Mutating a minibinder against a CUB domain of human cubilin

Target, a CUB domain of human cubilin: CGGNVYIHDADSAGYVTSPNHPHNYPPHADCIWILAAPPETRIQLQFEDRFDIEVTPNCTSNYLELRDGVDSDAPILSKFCGTSLPSSQWSSGEVMYLRFRSDNSPTHVGFKAKYSIA

Starting binder: LRRLLRLLRRLLRMFGEYGHKFDLFMWWVRWFIRELEMAEASGGGEAERELRRVKRITRRLIRLMMRYLKKHHPRAYRRLRRIFRRIIREASQ

This is the structural model for those sequences.
């Protein structure tokens, strides 16, 4: 799971999902994606269908984390767990970092997110 | 412009020596090369304006690459810092 996703133009929209989607994600997942777009564009991430990631306090053990940059030191955009479908997320520039983590807690459907550029 | 393109192509080759580690940066460097070549082909005042735009973007993203490498891949940074500085200098002309 994870890897670099290169969004070449407006017609290159696609999806990133938790592993096994639409089936439950596995325990002990640690997936990192780097979404990259052409210079001078921004990345939009829109969540679809069900969102369900095991709840822990402050989403510490099971989460989808988004950052505005290329690595885990980049400014955090959002961190999600639970069952509420997140609103659309935007990078400030041409990269967005995503990390999905799960532990040995019960698993759920996870997430499905559409990436596109503007 | 020819000198800048030669440096960018050299940077691509040097990144390639690290396998897939710098695929994102290689993707952007290919973008710089493509855009610079397209801007040159436009001709006239539009070409000059486009070249300035692409050079500005090139400088910005090369500096991002330098910061990232200095922090996360210091051995690669030490090897690549000279060509990064040369690219920035050429893109400033």
């Amino acid at each position: 799971c994870g890897g670099n996703v290169y969004i070449h133009d407006a017609d290159s929209a696609g999806y990133v999902t938790s592993p096994n989607h639409p089936h439950n994600y596995p325990p002990h997942a640690d997936c990192i994606w780097i979404l990259a777009a052409p210079p001078e564009t921004r990345i939009q991430l829109q969540f679809e269908d069900r969102f369900d990631i095991e709840v822990t306090p402050n989403c510490t053990s099971n989460y989808l984390e988004l950052r505005d940059g290329v690595d885990s030191d980049a400014p955090i955009l959002s961190k999600f767990c639970g069952t509420s479908l997140p609103s659309s997320q935007w990078s400030s520039g041409e990269v967005m970092y995503l990390r999905f983590r799960s532990d040995n807690s019960p698993t759920h459907v996870g997430f499905k997110a559409k990436y596109s550029i503007a | 412009l020819r000198r800048l393109l030669r440096l960018l192509r050299r940077l691509l080759r040097m990144f390639g020596e690290y396998g897939h580690k710098f695929d994102l940066f290689m993707w952007w460097v290919r973008w710089f090369i493509r855009e610079l070549e397209m801007a040159e082909a436009s001709g006239g005042g539009e070409a000059e304006r486009e070249l300035r735009r692409v050079k500005r973007i090139t400088r910005r993203l090369i500096r991002l690459m330098m910061r990232y490498l200095k922090k996360h891949h210091p051995r690669a940074y030490r090897r690549l810092r000279r060509i990064f500085r040369r690219i920035i200098r050429e893109a400033s002309q």

All structures and binding effects described here are computed, not measured.

1. The binder mutation R56→V replaces a helix 3 arginine that has no stable contact with the target. The variant is predicted to be about on par with the parent sequence, meaning the best design so far, and is set aside. Valine makes no lasting contact either, which probably explains the indifference.

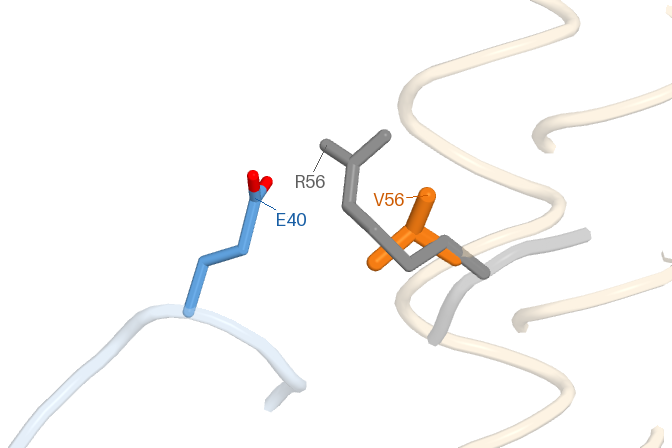
R56→V near target E40, with the old side chain in gray, the new one in orange and the target in blue. Each close-up shows one of several predicted models, with close polar atoms joined by dashes; the description keeps to bonds found in a majority of the models.

2. W27→F changes a helix 2 tryptophan that rests against target P38. The prediction is a better binder, and this variant becomes the parent sequence. F27 keeps P38 and adds target Y6, H8, A36 and A37, while binder R53 gains packing against target E40. The smaller aromatic ring seems to fit this patch more easily.

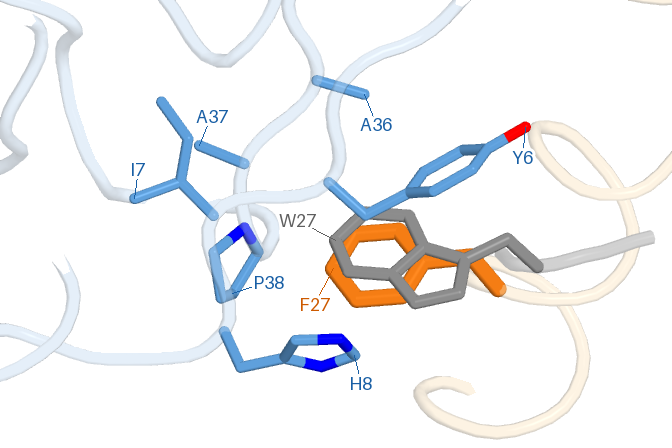
W27→F with target Y6, I7, H8, A36, A37 and P38.

3. K21→D + E46→D alters a loop residue and a helix 3 residue, neither in steady contact with the target. Against the parent sequence, the pair is predicted to leave binding about unchanged, and it is not kept. Neither aspartate engages the target. Elsewhere, binder W31 picks up target P38, while binder W28 and L64 lose target V95 and V70, respectively.

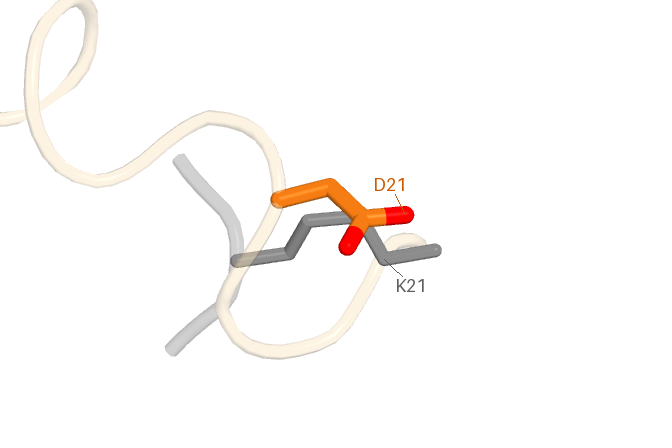
K21→D, with no target residue close enough to draw.

4. L5→I + L24→F changes two leucines: L5, in helix 1, is outside the interface, while L24, in helix 2, lies against target Y6 and makes a backbone hydrogen bond to it. The variant is expected to bind better and becomes the parent sequence. I5 stays out of contact. F24 lacks the hydrogen bond but covers target N4, Y6, I34 and A36, as binder F27 gives up target A36 and A37. A broad ring lying across these strand residues is a plausible source of the gain, although neither mutation is tested alone.

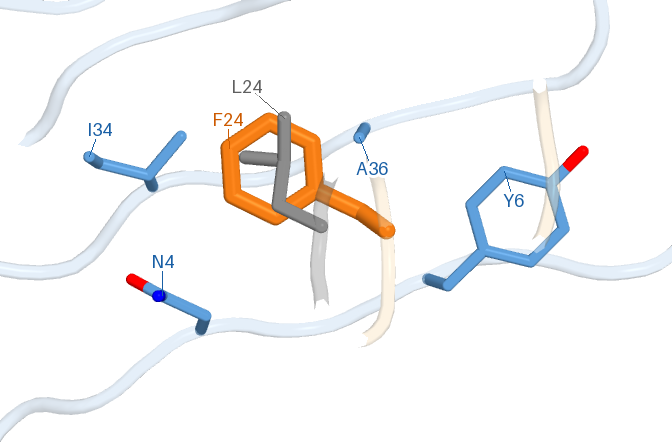
L24→F with target N4, Y6, I34 and A36.

5. F27→Y + F32→M + R53→E + L64→F spans two helices. In helix 2, F27 touches target Y6 and H8, and F32 grazes target P39. In helix 3, R53 packs and forms a salt bridge with target E40, and L64 meets target V70. The computed effect is roughly neutral, so the parent sequence stays. Y27 keeps the same partners, M32 has none, F64 adds target V95, and binder I57 loses target P39. E53 puts a negative charge beside target E40, which now pairs with binder R60. Gains may be offsetting losses.

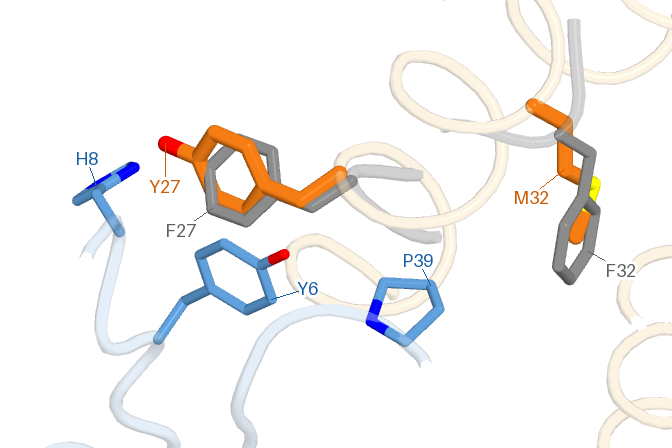
F27→Y + F32→M with target Y6, H8 and P39.

6. E46→D + T58→I changes two helix 3 residues without lasting target contacts. Against the parent sequence, the pair is predicted to weaken binding, and it is dropped. The new residues do not engage the target either, so the contacts leave the loss unexplained.

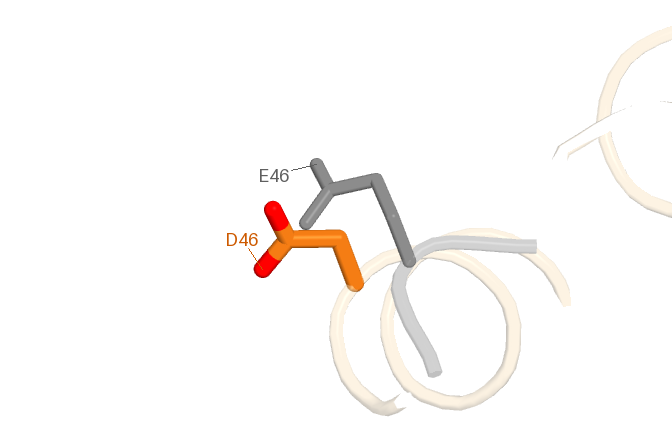
E46→D, with no target residue near enough to show.

7. Y18→F + H20→D + K21→D + A39→I covers position 18 in helix 1, two loop positions and position 39 in helix 2. Only K21 reaches the target, brushing its N4. The variant is predicted to bind better, and all four mutations pass into the parent sequence. D21 still only brushes N4 and the others remain out of contact, so the interface offers no explanation and no single mutation can take the credit.

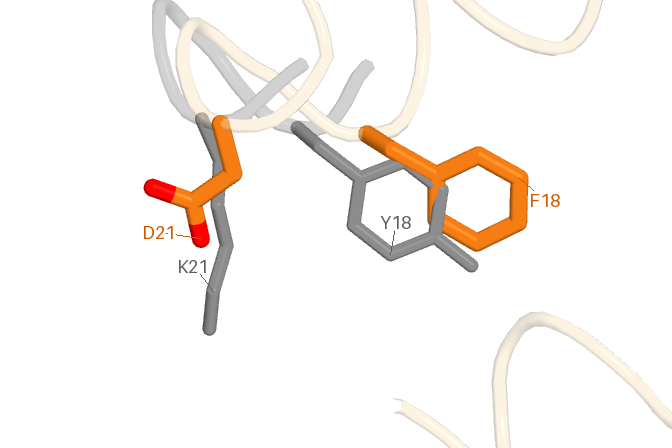
K21→D + Y18→F, with no target residue close enough to draw.

8. W28→A + R53→Y replaces two interface residues. W28, in helix 2, sits against target Y6, P39, E94 and V95 and hydrogen-bonds to the backbone of target A37, while R53 pairs with target E40. The prediction is a far worse binder, and the variant is discarded. It cannot be placed reliably on the target, so its contacts are unknown. Alanine lacks the indole's bulk and hydrogen-bond donor, and tyrosine lacks arginine's charge, so either or both could be responsible.

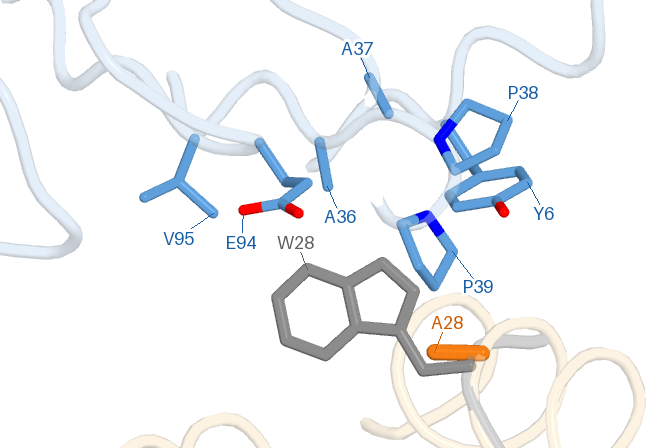
W28→A, overlaid on the earlier design's pose, with target Y6, A36, A37, P38, P39, E94 and V95.

9. I57→Y + K71→R alters helix 3, where I57 leans on target P39 and E40, and K71 forms salt bridges with target D71 and D73. Against the parent sequence, the pair is predicted to give a much poorer binder and is not kept. Y57 retains both partners, while R71 keeps target D73 but trades D71 for a hydrogen bond to S72. Binder D23, F24 and F27 gain contacts, but W28 loses target Y6 and P39. The larger side chains may shift the binder and unseat this tryptophan.

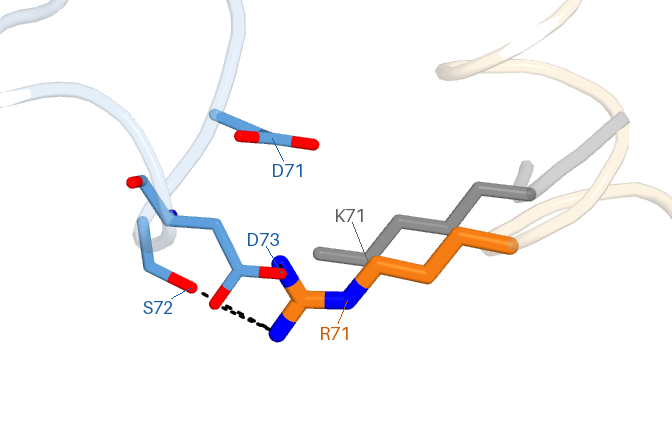
K71→R with target D71, S72 and D73.

10. F32→E + R60→G + L61→V + H72→N changes one position in helix 2 and three in helix 3. F32 grazes target P39, L61 presses on that proline, R60 forms a salt bridge with target E94, and H72 touches and hydrogen-bonds to target D71. The variant is expected to bind far worse and is dropped. No dependable arrangement of the complex emerges. Lost charge pairing, reduced packing and a helix-weakening glycine could all contribute.

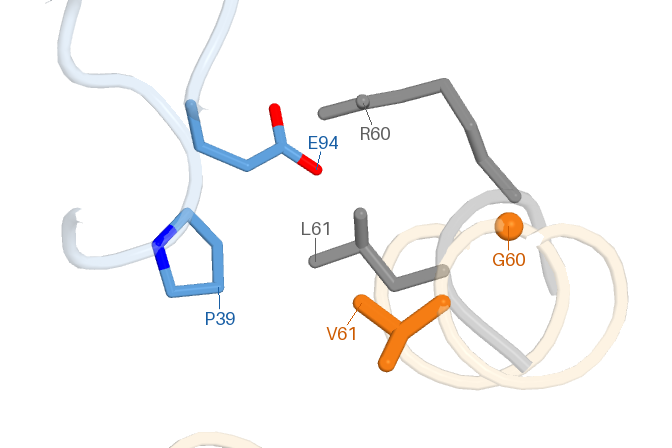
L61→V + R60→G with target P39 and E94.

11. G19→P replaces a loop glycine with no persistent target contact. The computed result is a much worse binder, so glycine stays. P19 makes no contact, but binder W28 loses target Y6, binder D23 gains it, and binder F27 adds target A37 and P38. Proline cannot adopt many backbone angles open to glycine, so it may distort the loop and reposition helix 2.

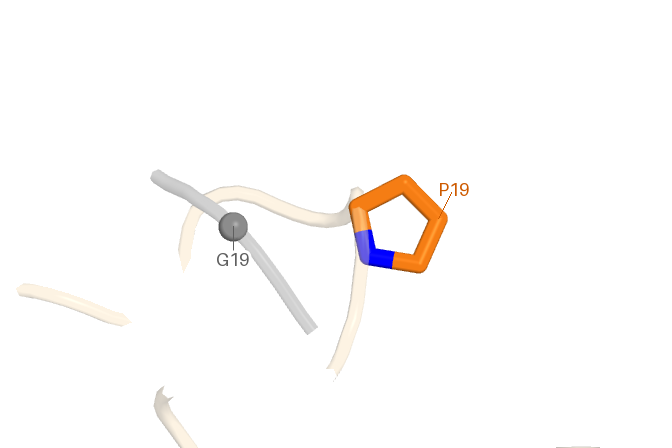
G19→P, with the old binder overlaid on the new pose and no target residue close enough to draw.

12. L61→K substitutes the helix 3 leucine that rests on target P39. Against the parent sequence, it is predicted to weaken binding greatly and is rejected. K61 leaves the proline for a salt bridge with target E94. Binder F27 gains contacts, but F24 loses target N4 and A36, and W28 loses target Y6. The new charge pair apparently cannot make up for the disturbed hydrophobic packing.

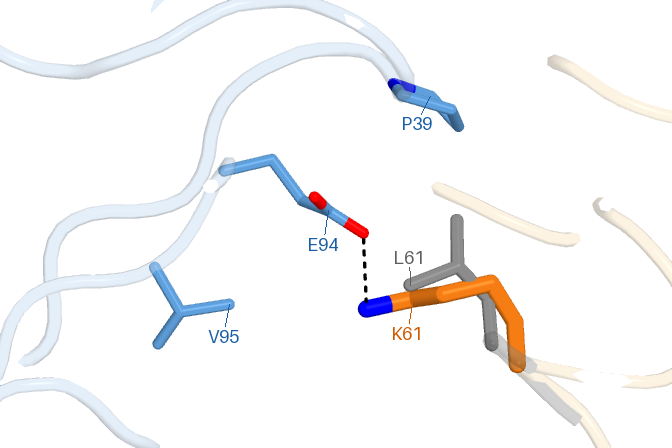
L61→K with target P39, E94 and V95.

13. F27→V + I57→R + L64→M + K71→S reaches across the interface. F27 touches target Y6 and H8, I57 target P39 and E40, L64 target V70, and K71 target D71 and D73. The variant is predicted to fall far below the parent sequence and is discarded. Its position on the target is too uncertain to read contacts from. Removing an aromatic ring and the lysine's salt bridges while charging a hydrophobic position may be too much at once.

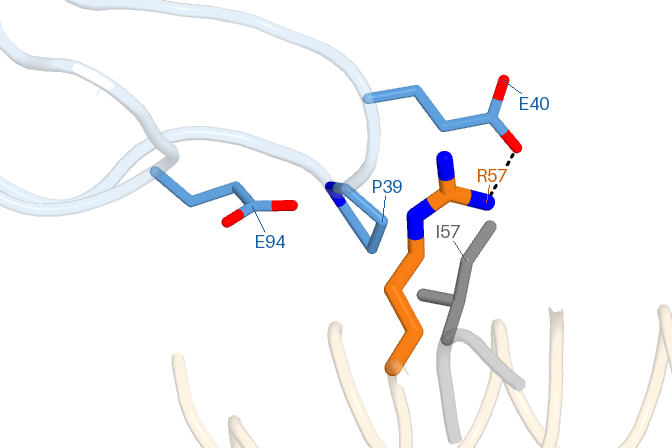
I57→R with target P39, E40 and E94.

14. M14→L changes a helix 1 methionine outside the interface. The modelled effect is about neutral, and the parent sequence is retained. Leucine also has no steady target contact, and its similar size and hydrophobicity probably let it stand in for methionine.

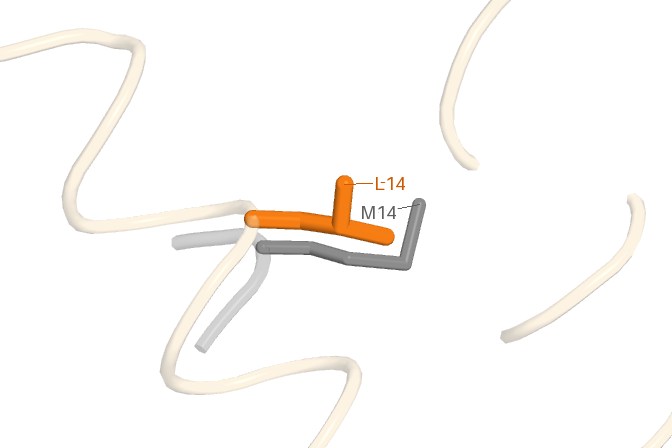
M14→L, with no target residue near enough to show.

15. Y68→G replaces a helix 3 tyrosine lying against target I34 and V70. Against the parent sequence, it is predicted to leave a far poorer binder and is not kept. G68 holds neither contact. Binder F24 and F27 rearrange their contacts, binder W28 loses target Y6, and binder K71 loses target D71. The ring probably covers a hydrophobic patch, and glycine may also loosen the helix.

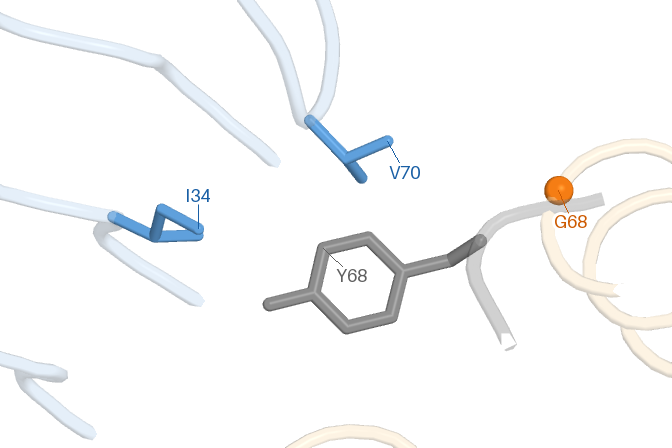
Y68→G with target I34 and V70.

16. R53→E reverses the charge of the helix 3 arginine paired with target E40. The variant is expected to bind far worse than the parent sequence, so arginine stays. E53 sits close to target E40 and likely repels it, even though binder R60 forms a new salt bridge there. Variant 5 contains the same mutation and comes out about neutral, so its other mutations or its different parent sequence may mask the cost.

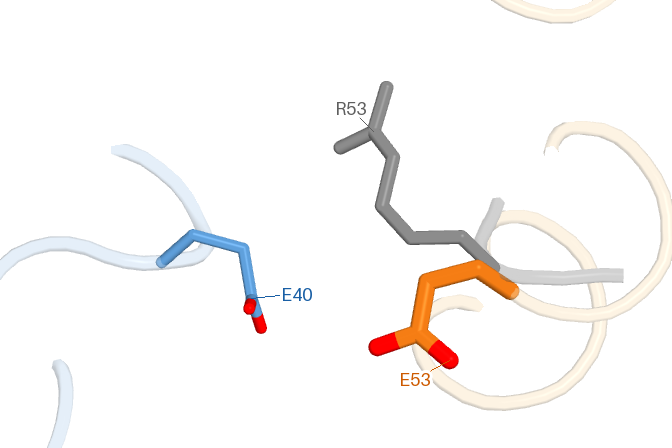
R53→E with target E40.

17. F27→S + R60→K + Y68→N + K71→A changes two rings and two basic residues. F27 meets target Y6 and H8, Y68 covers target I34 and V70, R60 pairs with target E94, and K71 with target D71 and D73. The prediction is a much worse binder, and the variant is dropped. No trustworthy bound structure is obtained. Losing both rings and the charge at position 71 is a plausible cause, but the effects cannot be separated.

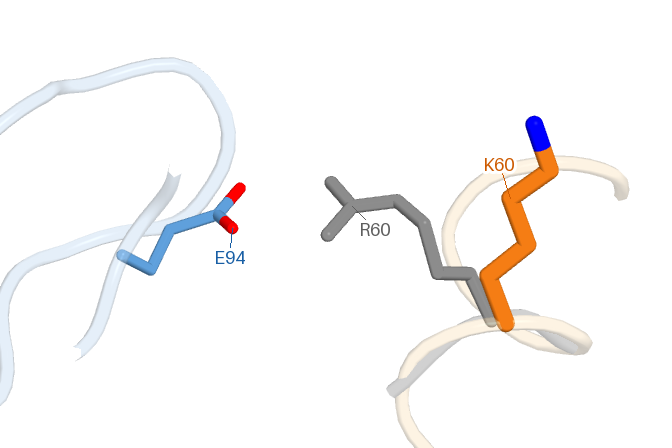
R60→K, overlaid on the earlier design's pose, with target E94.

The best design overall is variant 7, which carries L5→I + Y18→F + H20→D + K21→D + L24→F + W27→F + A39→I. It is predicted to bind far better than the starting binder, and its interface is modelled with confidence.

Final binder: LRRLIRLLRRLLRMFGEFGDDFDFFMFWVRWFIRELEMIEASGGGEAERELRRVKRITRRLIRLMMRYLKKHHPRAYRRLRRIFRRIIREASQ

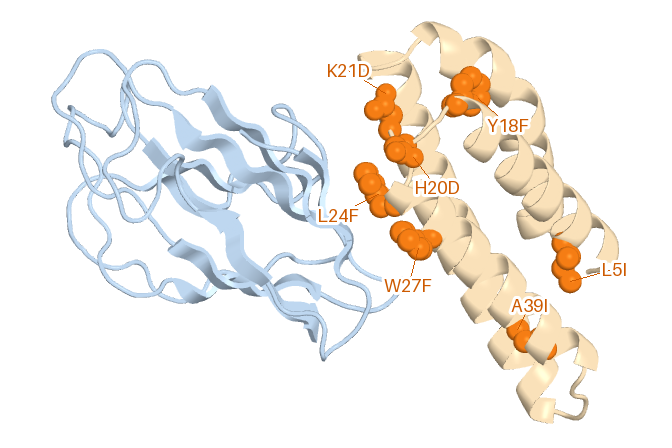
The final complex, with the target in pale blue, the binder in pale orange and side chains that differ from the start as orange spheres.

The predictions favor a binder that presents aromatic rings from helix 2. F24 covers target N4, Y6, I34 and A36, and phenylalanine is preferred over tryptophan at position 27, beside target Y6 and H8. W28 lies among target Y6, P39, E94 and V95 and hydrogen-bonds to the backbone of target A37. Hydrophobic side chains continue this surface, with binder W31, I57 and L61 around target P39, L64 on target V70, and Y68 across target I34 and V70.

For the target's acidic loops, the predictions favor basic or hydrogen-bonding partners on helix 3: R53 for target E40, R60 for target E94, K71 for target D71 and D73, and H72 for target D71. In the binder, they disfavor a negative charge introduced alone at 53, lysine at 61, glycine at 68 and proline at loop position 19, as well as combinations that strip away several interface side chains together.